Side-chain chemistry at an antibody interface with a TfoX N-terminal domain

A surface that mixes aromatic and aliphatic side chains with charged groups and exposed backbone poses a double problem. A binder must cover the nonpolar parts closely while compensating any polar group from which it strips water. Here that problem was posed by a bacterial TfoX N-terminal domain-containing protein and examined through a ranked series of antibody Fv variants. All structures and binding effects described were computed, and none was measured.

Target sequence: MRKSLGSGSKGWRRAGDDDGDGDGEGALVNSFVDYVLDQLHRLGSVEAKAMFGGHGLYCGGVFFAIIAAGRLYFKTDAASRPDYEGREMAAFRPNPKQTLKTYYEVPVEVLEDDEELSAWAERALAAAES

Starting Fv: VH: QVQLQESGPGLVKPSETLSLTCTVSGFIPNNDFLHWVRQAPGKGLEWLGVIISDGLTQYNTPFTSRLTISVDTSKNQFSLKLSSVTAADTAVYYCARGTIDYIDHWGQGTLVTVSS VL: EIVLTQSPDFQSVTPKEKVTITCRASQSVGKYLHWYQQKPDQSPKLLIKHASTLASGIPSRFSGSGSGTDFTLTINSLEAEDAATYYCQQVVSAIYTFGQGTKLEIK

Here is the predicted structure of the unmutated complex.
Amino acid sequence: MRKSLGSGSKGWRRAGDDDGDGDGEGALVNSFVDYVLDQLHRLGSVEAKAMFGGHGLYCGGVFFAIIAAGRLYFKTDAASRPDYEGREMAAFRPNPKQTLKTYYEVPVEVLEDDEELSAWAERALAAAES
Amino acid sequence: QVQLQESGPGLVKPSETLSLTCTVSGFIPNNDFLHWVRQAPGKGLEWLGVIISDGLTQYNTPFTSRLTISVDTSKNQFSLKLSSVTAADTAVYYCARGTIDYIDHWGQGTLVTVSS
Amino acid sequence: EIVLTQSPDFQSVTPKEKVTITCRASQSVGKYLHWYQQKPDQSPKLLIKHASTLASGIPSRFSGSGSGTDFTLTINSLEAEDAATYYCQQVVSAIYTFGQGTKLEIK
């Protein structure tokens, strides 16, 4: 799905689509941020803020997710982490020396289903609030 | 209420590592942003870096090769190590806490002098 | 890198005066501009967050305005205790920066 409100730097395309806009890594990341926010509409007000070479996502002031290099990561706890590991999702690596086992990549099939994404995000919010 | 207290040596020799610890009263919440900020005598505030309780860090660009910030939530502490110091690193060092956007609690500050 | 430039660097002021301090960002920071007060020999204290929202416990004589690149801190009836250095601060793209500071002294 494409969401391109605002400037031309904000377009999103699915993986594998021909990208006639071939030079904007920042534009692709901004498009992905907008796509994720749109997919999270069931949570209500979600804000994205630049941080850590990517974006942090907040709902009601609670930091629960990271977007980095075109990938979405949710905060996990002991209860939710098996669902990520069972789908062979990787823990977030902010740099080659660090792995943050409290954040795992959201599966593409979950990201693309806004009802599922909202359910997984609510568990991420609960993990962040504990 | 939240209180932060810096501790560590007040005198460090050139070329050595400056090491400070910040103790946070009570509990370090999962969403806290924990900062180090310094102020050279008579100068302005200089942000050094931030860590969240999960260990994710961001450092100010000039310090990326010399600075390490770490957190130990079991001790309610986070720390600063700044390697290869010179006289230019003489400053009051503050630990601080806030949200992603701003800092709302500051430690008392501790003077660290870099001198032979 | 976003540079925050404050004006003036120093100002001698009279009690009861209205005082205005500015902060200009080299690039837009939206409303993500915050103000701190640092009294002599004290730690900084948050005054204003998100350009215009007073922090808890801050007197109403303080106010903030602006967005984008140009921001203003106003003290509407200066009191002697307001003698301090004031800093603006932003965070965009994960780097926190402070302005160089504005020192207010009482005449």
């Amino acid at each position: 799905m494409r969401k391109s409100l605002g400037s031309g730097s904000k377009g999103w395309r699915r993986a594998g689509d021909d990208d006639g806009d071939g030079d904007g890594e920042g534009a692709l990341v901004n498009s992905f941020v907008d796509y994720v926010l749109d997919q999270l509409h069931r949570l209500g007000s979600v804000e994205a803020k630049a941080m850590f070479g990517g974006h942090g996502l907040y709902c009601g002031g609670v930091f629960f997710a990271i977007i980095a290099a075109g990938r979405l990561y949710f905060k996990t706890d002991a209860a939710s982490r098996p669902d990520y590991e069972g789908r062979e999702m990787a823990a977030f690596r902010p740099n080659p020396k660090q792995t943050l086992k409290t954040y795992y990549e959201v599966p593409v099939e979950v990201l693309e289903d806004d009802e599922e994404l909202s359910a997984w995000a609510e568990r991420a919010l609960a993990a962040a609030e504990s | 209420q939240v209180q932060l207290q810096e501790s560590g040596p007040g005198l460090v020799k050139p070329s050595e590592t400056l090491s400070l610890t910040c103790t946070v009263s009570g509990f370090i919440p999962n969403n806290d942003f924990l900062h180090w900020v310094r102020q050279a005598p008579g100068k302005g505030l200089e942000w050094l870096g931030v860590i969240i309780s999960d260990g994710l860090t961001q450092y100010n660009t000039p310090f990326t090769s010399r600075l390490t910030i770490s957190v130990d939530t079991s001790k309610n502490q986070f720390s600063l190590k700044l390697s290869s110091v010179t006289a230019a690193d003489t400053a009051v060092y503050y630990c601080a806490r806030g949200t992603i956007d701003y800092i709302d609690h500051w430690g008392q500050g501790t003077l660290v002098t870099v001198s032979s | 890198e976003i540079v925050l430039t404050q004006s003036p660097d120093f100002q001698s002021v009279t009690p009861k005066e209205k005082v205005t301090i500015t902060c200009r960002a080299s690039q837009s920071v939206g409303k993500y501009l915050h103000w701190y007060q640092q009294k002599p020999d004290q730690s900084p204290k948050l005054l204003i967050k998100h350009a215009s929202t007073l922090a808890s416990g801050i007197p109403s004589r303080f106010s903030g305005s602006g967005s984008g690149t140009d921001f203003t801190l106003t003290i509407n009836s200066l009191e002697a205790e307001d003698a301090a250095t004031y800093y603006c601060q932003q965070v965009v793209s994960a780097i926190y920066t402070f302005g160089q500071g504005t020192k207010l002294e009482i005449k």

Binder residues carry the prefix HC or LC, for heavy or light chain, and unprefixed residues belong to the target. Numbering runs sequentially along each chain and follows no antibody scheme. Each design made one substitution in the template, meaning the best design so far, and was compared with it.

Variant HC D54K was predicted to lower affinity sharply. In the template, HC Asp54 in CDR-H2 formed a salt bridge with Lys75, hydrogen-bonded to Thr102 and Tyr103, and lay against the latter. The variant could not be placed reliably on the target, but reversing the charge probably turned an attraction to Lys75 into a repulsion.

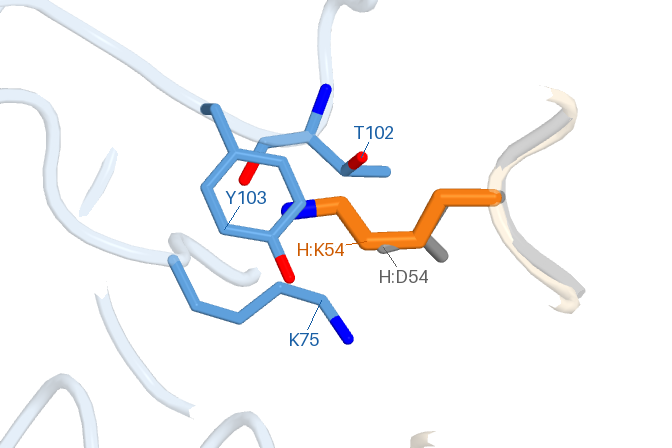
HC D54K overlaid on the template pose, with the old side chain in gray, the new one in orange, and target Lys75, Thr102 and Tyr103 in blue. These views use one predicted model apiece and draw its polar contacts as dashes; the text follows the consensus of the predictions, so the two can differ.

For HC F33D, predicted binding went down steeply. The ring of HC Phe33 in CDR-H1 had rested on Met51 and Phe52, and no dependable model of the complex was obtained without it. Aspartate is small and costly to dehydrate, which presumably made it a poor partner for these nonpolar side chains.

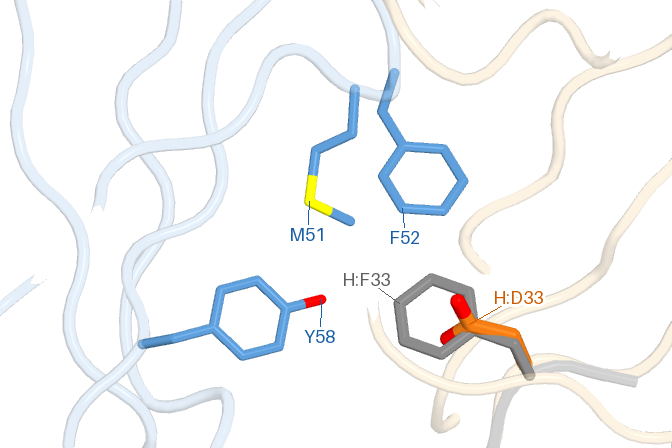
HC F33D overlaid on the template pose beside target Met51, Phe52 and Tyr58.

In the HC L56D variant, modelled recognition of the target was far poorer. HC Leu56 in CDR-H2 had nestled among Phe52, Pro94 and Leu100. The variant's contacts remained uncertain. Aspartate branches much as leucine does, so the likely difficulty was its charge in hydrophobic surroundings.

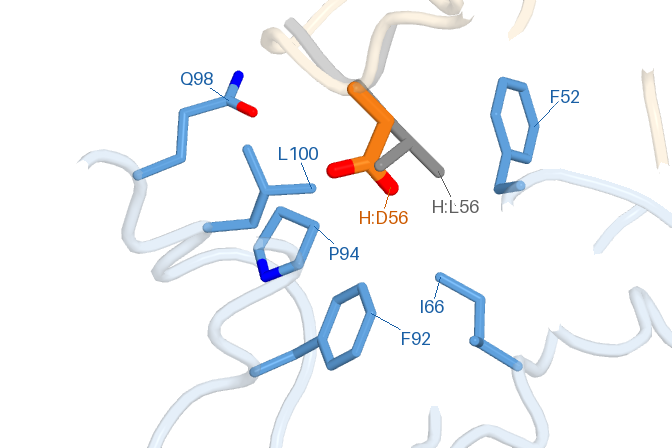
HC L56D overlaid on the template pose, with target residues including Phe52, Pro94 and Leu100.

Taken alone, LC A94L was expected to bind much less tightly than the template. The methyl group of LC Ala94 in CDR-L3 had touched Met51, whereas the leucine variant had no well-defined binding mode. Since both side chains are nonpolar, the result suggested a shortage of room. The starting design remained the template.

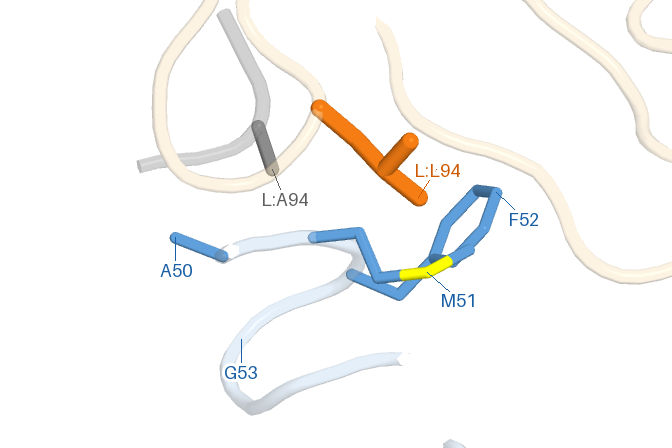
LC A94L overlaid on the template pose beside target Ala50, Met51, Phe52 and Gly53.

Upon HC S53V, the complex was predicted to form far more readily, and this design became the template. Neither serine nor valine at this CDR-H2 position made a persistent contact with the target. Nearby, however, HC Asp54 reached Leu100 while giving up its hydrogen bond to Tyr103, and HC Leu56 reached Ile66. LC Tyr32 in CDR-L1 also gained a hydrogen bond to Glu47. The benefit appeared indirect, perhaps because the β-branched valine restricted the loop to a shape that presented its neighbours better.

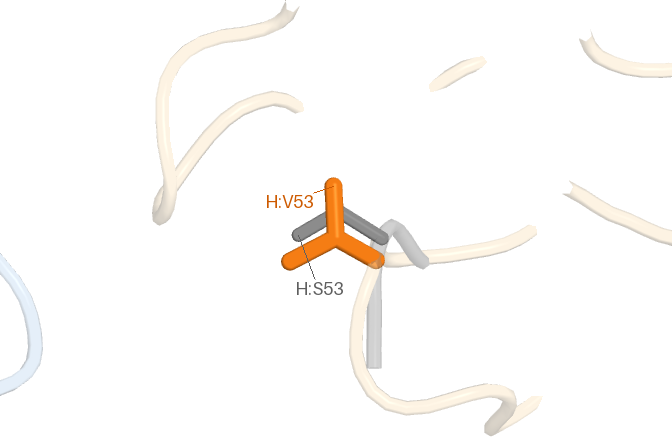
HC S53V, with no target residue near enough to be drawn.

Variant HC I52F was classed by the prediction as strongly affinity-lowering. HC Ile52 in CDR-H2 had contacted the target's Phe52 and Phe63. The new ring kept Phe63 but exchanged target Phe52 for Tyr103. Meanwhile, HC Asn31 lost its hydrogen bond to the Phe63 backbone, and HC Leu56 parted from Ile66 and Phe92. The extra bulk seemed to be accommodated only by displacing its neighbours.

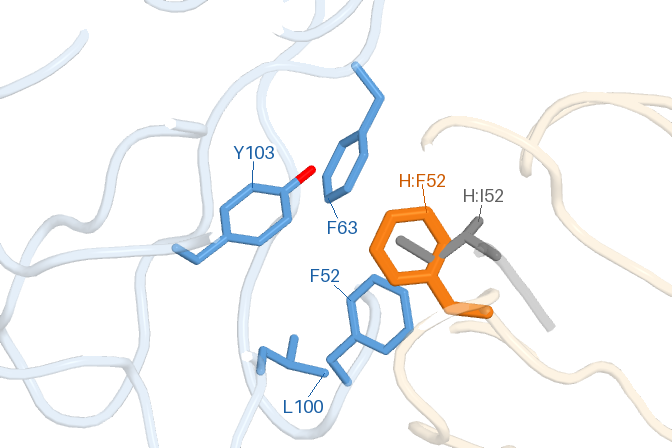
HC I52F among target Phe52, Phe63, Leu100 and Tyr103.

With HC I52T, computed binding went up, and the substitution was carried forward. Threonine touched only the target's Phe52, while HC Leu56 took up contact with Phe63. HC Asn31 gained a backbone-to-backbone hydrogen bond with Ala128, and HC Asp54 settled against Lys75 and left Leu100. Both HC Phe33 and LC Ala94 lost contact with Met51. Together with the phenylalanine result, this suggested that a compact side chain here let the surrounding residues seat better.

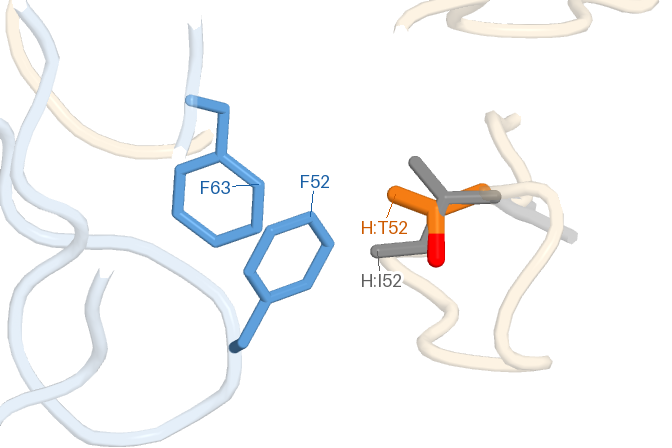
HC I52T beside target Phe52 and Phe63.

In the HC D101T variant, predicted recognition was poorer. HC Asp101 in CDR-H3 had formed a salt bridge with Lys49. Threonine instead leaned on Tyr58, and HC Ile100 gained contact with Phe63. The added packing apparently did not make up for removing a carboxylate from the neighbourhood of a lysine and a tyrosine hydroxyl.

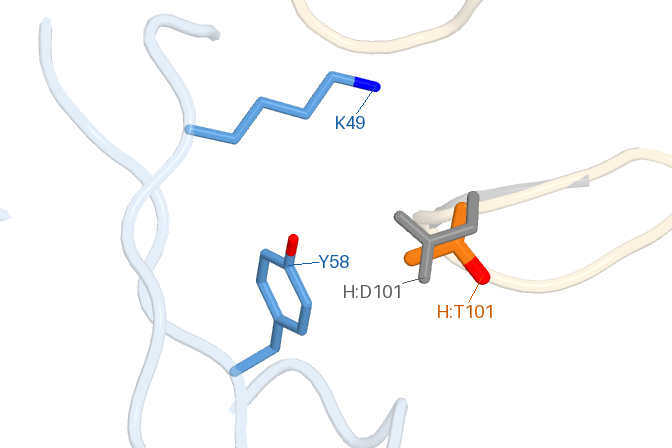
HC D101T beside target Lys49 and Tyr58.

On its own, HC N31I was expected to bind far less tightly than the template. HC Asn31 in CDR-H1 had hydrogen-bonded to the backbone of Gly61 and Phe63, lain against Val62, and paired its own backbone with that of Ala128. No trustworthy arrangement emerged for the variant. An isoleucine side chain cannot form hydrogen bonds, and it probably left target peptide groups without a partner.

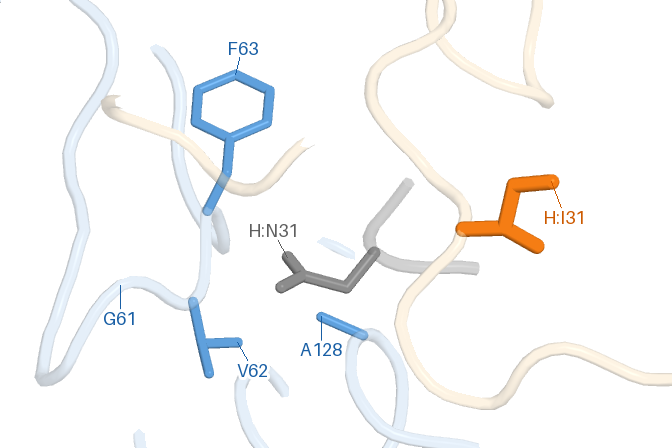
HC N31I overlaid on the template pose beside target Gly61, Val62, Phe63 and Ala128.

Upon HC T99H, the modelled complex formed about as readily as before, and the template was kept. HC Thr99 in CDR-H3 had only grazed Gly61, and histidine made no lasting contact. HC Ile100 lost Met51, and HC Asp101 lost its salt bridge to Lys49, without evident cost. That bridge alone was therefore unlikely to explain the preference for HC Asp101.

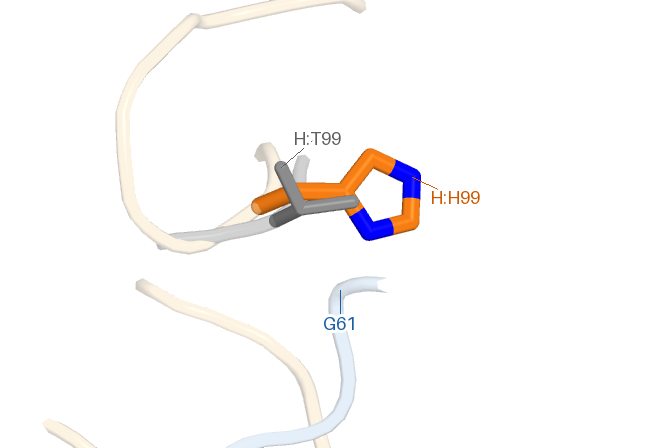
HC T99H beside target Gly61.

Variant HC N30T was predicted to lower affinity. HC Asn30 in CDR-H1 had hydrogen-bonded to the Ala127 backbone and to Ser130, and had touched Ala128. Threonine made only a hydrogen bond to the Ser130 backbone. HC Asn31 also lost its bond to Ala128, and HC Asp54 its close packing with Lys75. The shorter hydroxyl side chain seemed less able than the amide to span the target's C-terminal residues.

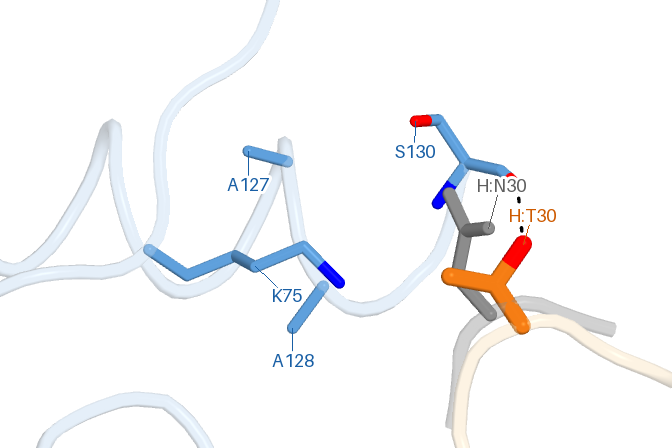
HC N30T with target Lys75, Ala127, Ala128 and Ser130.

For LC V91T, predicted binding went up, and this design became the template. Valine and threonine at this CDR-L3 position both hydrogen-bonded to Lys49 through their backbone. The differences lay in CDR-H3, where HC Ile100 gained a backbone hydrogen bond to Lys49 and traded Met51 for Phe63, while HC Asp101 exchanged its Lys49 salt bridge for a hydrogen bond to Tyr58. Replacing a methyl with a hydroxyl may have favored this rearrangement around the lysine, although the residue's own contacts did not explain the gain.

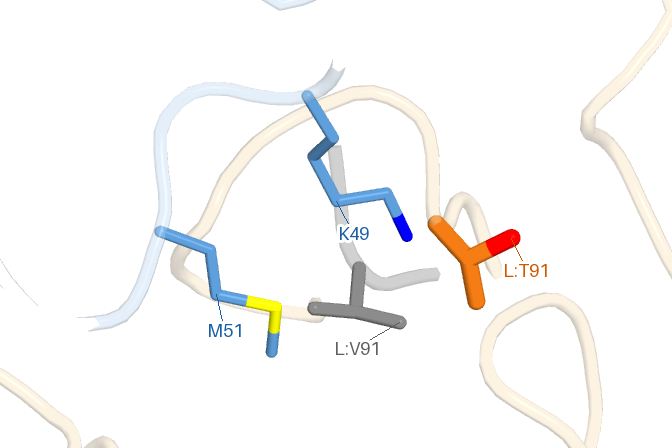
LC V91T beside target Lys49 and Met51.

In the HC N30Y variant, computed recognition was poorer. Asparagine had hydrogen-bonded to Ala127 and Ser130, whereas tyrosine merely rested against Ser130. The hydrogen bonds from HC Asn31 to Gly61 and from HC Asp101 to Tyr58 disappeared, as did the contact of HC Ile100 with Phe63. As with threonine, a hydroxyl-bearing side chain apparently could not reproduce the geometry of the amide.

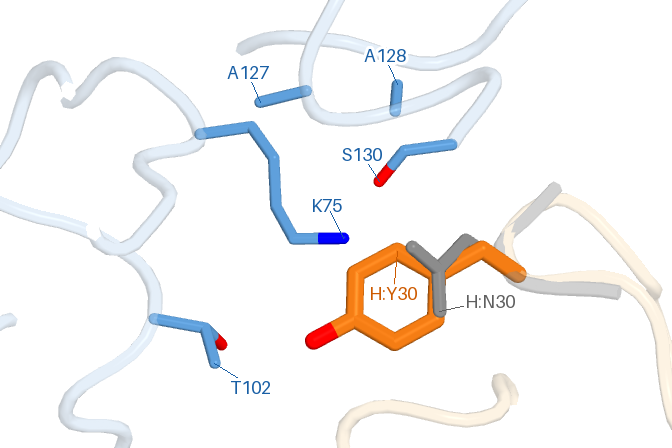
HC N30Y with target Lys75, Thr102, Ala127, Ala128 and Ser130.

Taken alone, HC F33R was expected to bind much less tightly than the template. HC Phe33 by then lay against Phe52 and Phe63, and the arginine variant could not be positioned with any certainty. Both a negative and a positive replacement had fared badly, which pointed to a need for an uncharged, probably aromatic, surface against these rings.

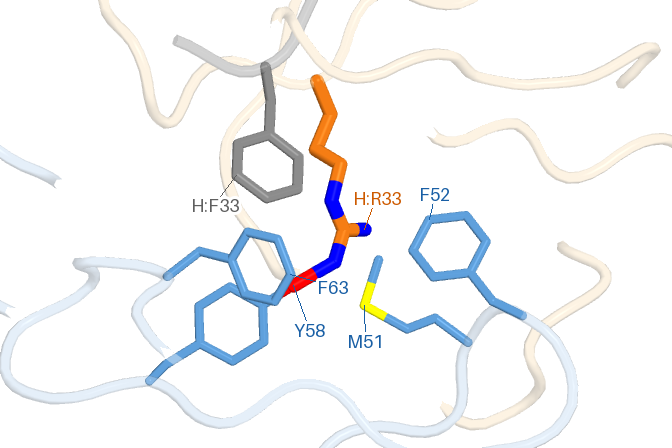
HC F33R overlaid on the template pose beside target Met51, Phe52, Tyr58 and Phe63.

Upon LC V92Y, the complex was predicted to form about as readily, and the substitution was not retained. LC Val92 in CDR-L3 had contacted Ala15 in a target loop, while tyrosine only brushed Lys49. Tolerance of so large a change suggested a peripheral position that contributed little.

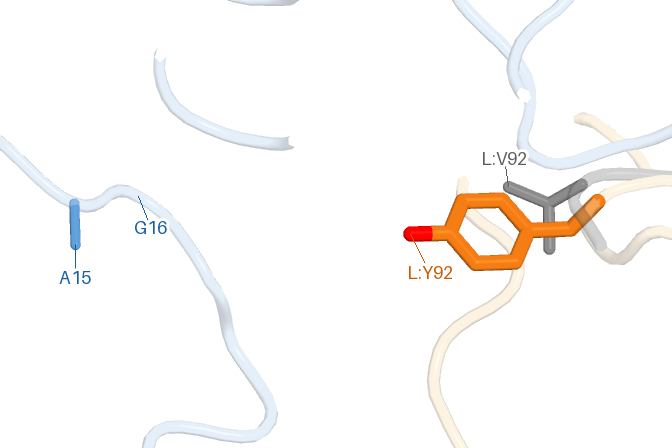
LC V92Y beside target Ala15 and Gly16.

Variant HC L56M was modelled as affinity-lowering. Methionine preserved leucine's contacts with Phe52, Phe63, Ile66 and Leu100, but exchanged Pro94 for Tyr103. HC Ile100 regained Met51, and HC Asp101 lost its hydrogen bond to Tyr58. The penalty was milder than with aspartate, consistent with a pocket that required nonpolar character and also preferred branched leucine to a flexible, linear chain.

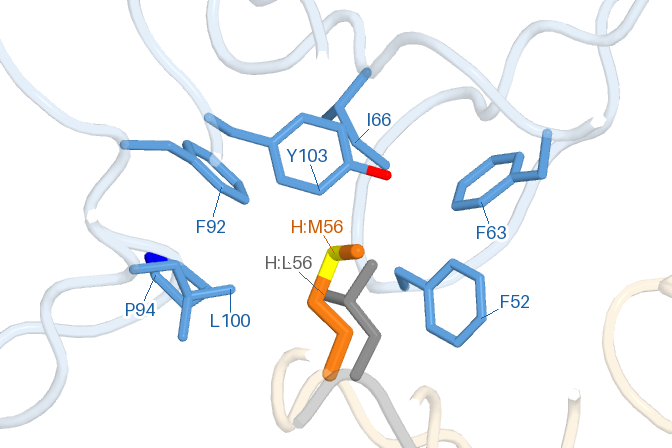
HC L56M among target residues including Phe52, Phe63, Ile66, Pro94, Leu100 and Tyr103.

The best design of the series combined HC S53V, HC I52T and LC V91T. It ranked far above the starting Fv in predicted binding, and its interface was modelled with confidence.

Final Fv: VH: QVQLQESGPGLVKPSETLSLTCTVSGFIPNNDFLHWVRQAPGKGLEWLGVITVDGLTQYNTPFTSRLTISVDTSKNQFSLKLSSVTAADTAVYYCARGTIDYIDHWGQGTLVTVSS VL: EIVLTQSPDFQSVTPKEKVTITCRASQSVGKYLHWYQQKPDQSPKLLIKHASTLASGIPSRFSGSGSGTDFTLTINSLEAEDAATYYCQQTVSAIYTFGQGTKLEIK

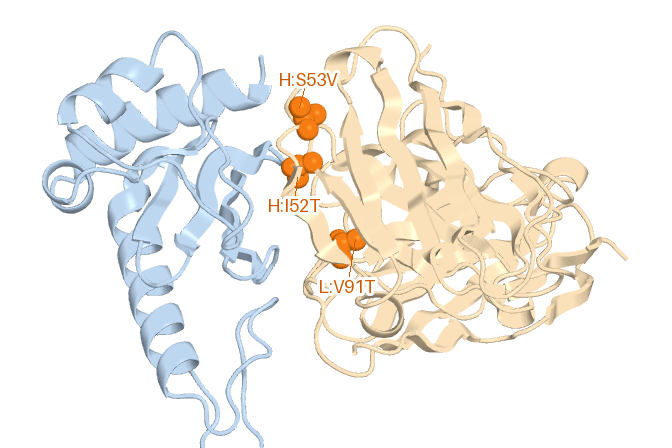
The final complex, with the target in pale blue, the binder in pale orange, and side chains that differ from the start as orange spheres.

Overall, the predictions favored a nonpolar centre, with aromatic HC Phe33 against the target's Phe52 and Phe63, and branched HC Leu56 among those rings, Ile66, Pro94 and Leu100. Around it they favored closely matched polar groups: a carboxylate at HC 54 for Lys75 and Thr102, another at HC 101 near Tyr58 and Lys49, and asparagines at HC 30 and HC 31 for the target's exposed backbone. HC Gln58, HC Ile100, LC Tyr32 and LC Tyr96 also met the target but were not varied.

In supporting positions, the predictions favored small β-branched residues, namely threonine at HC 52 and LC 91 and valine at HC 53, which seemed to act mainly through other residues. HC 99 and LC 92 each tolerated the one larger side chain tried. The changes to avoid, on this computed evidence, were charge in the nonpolar centre, a positive group facing Lys75, added bulk at HC 52 or LC 94, and removal of the CDR-H1 amides.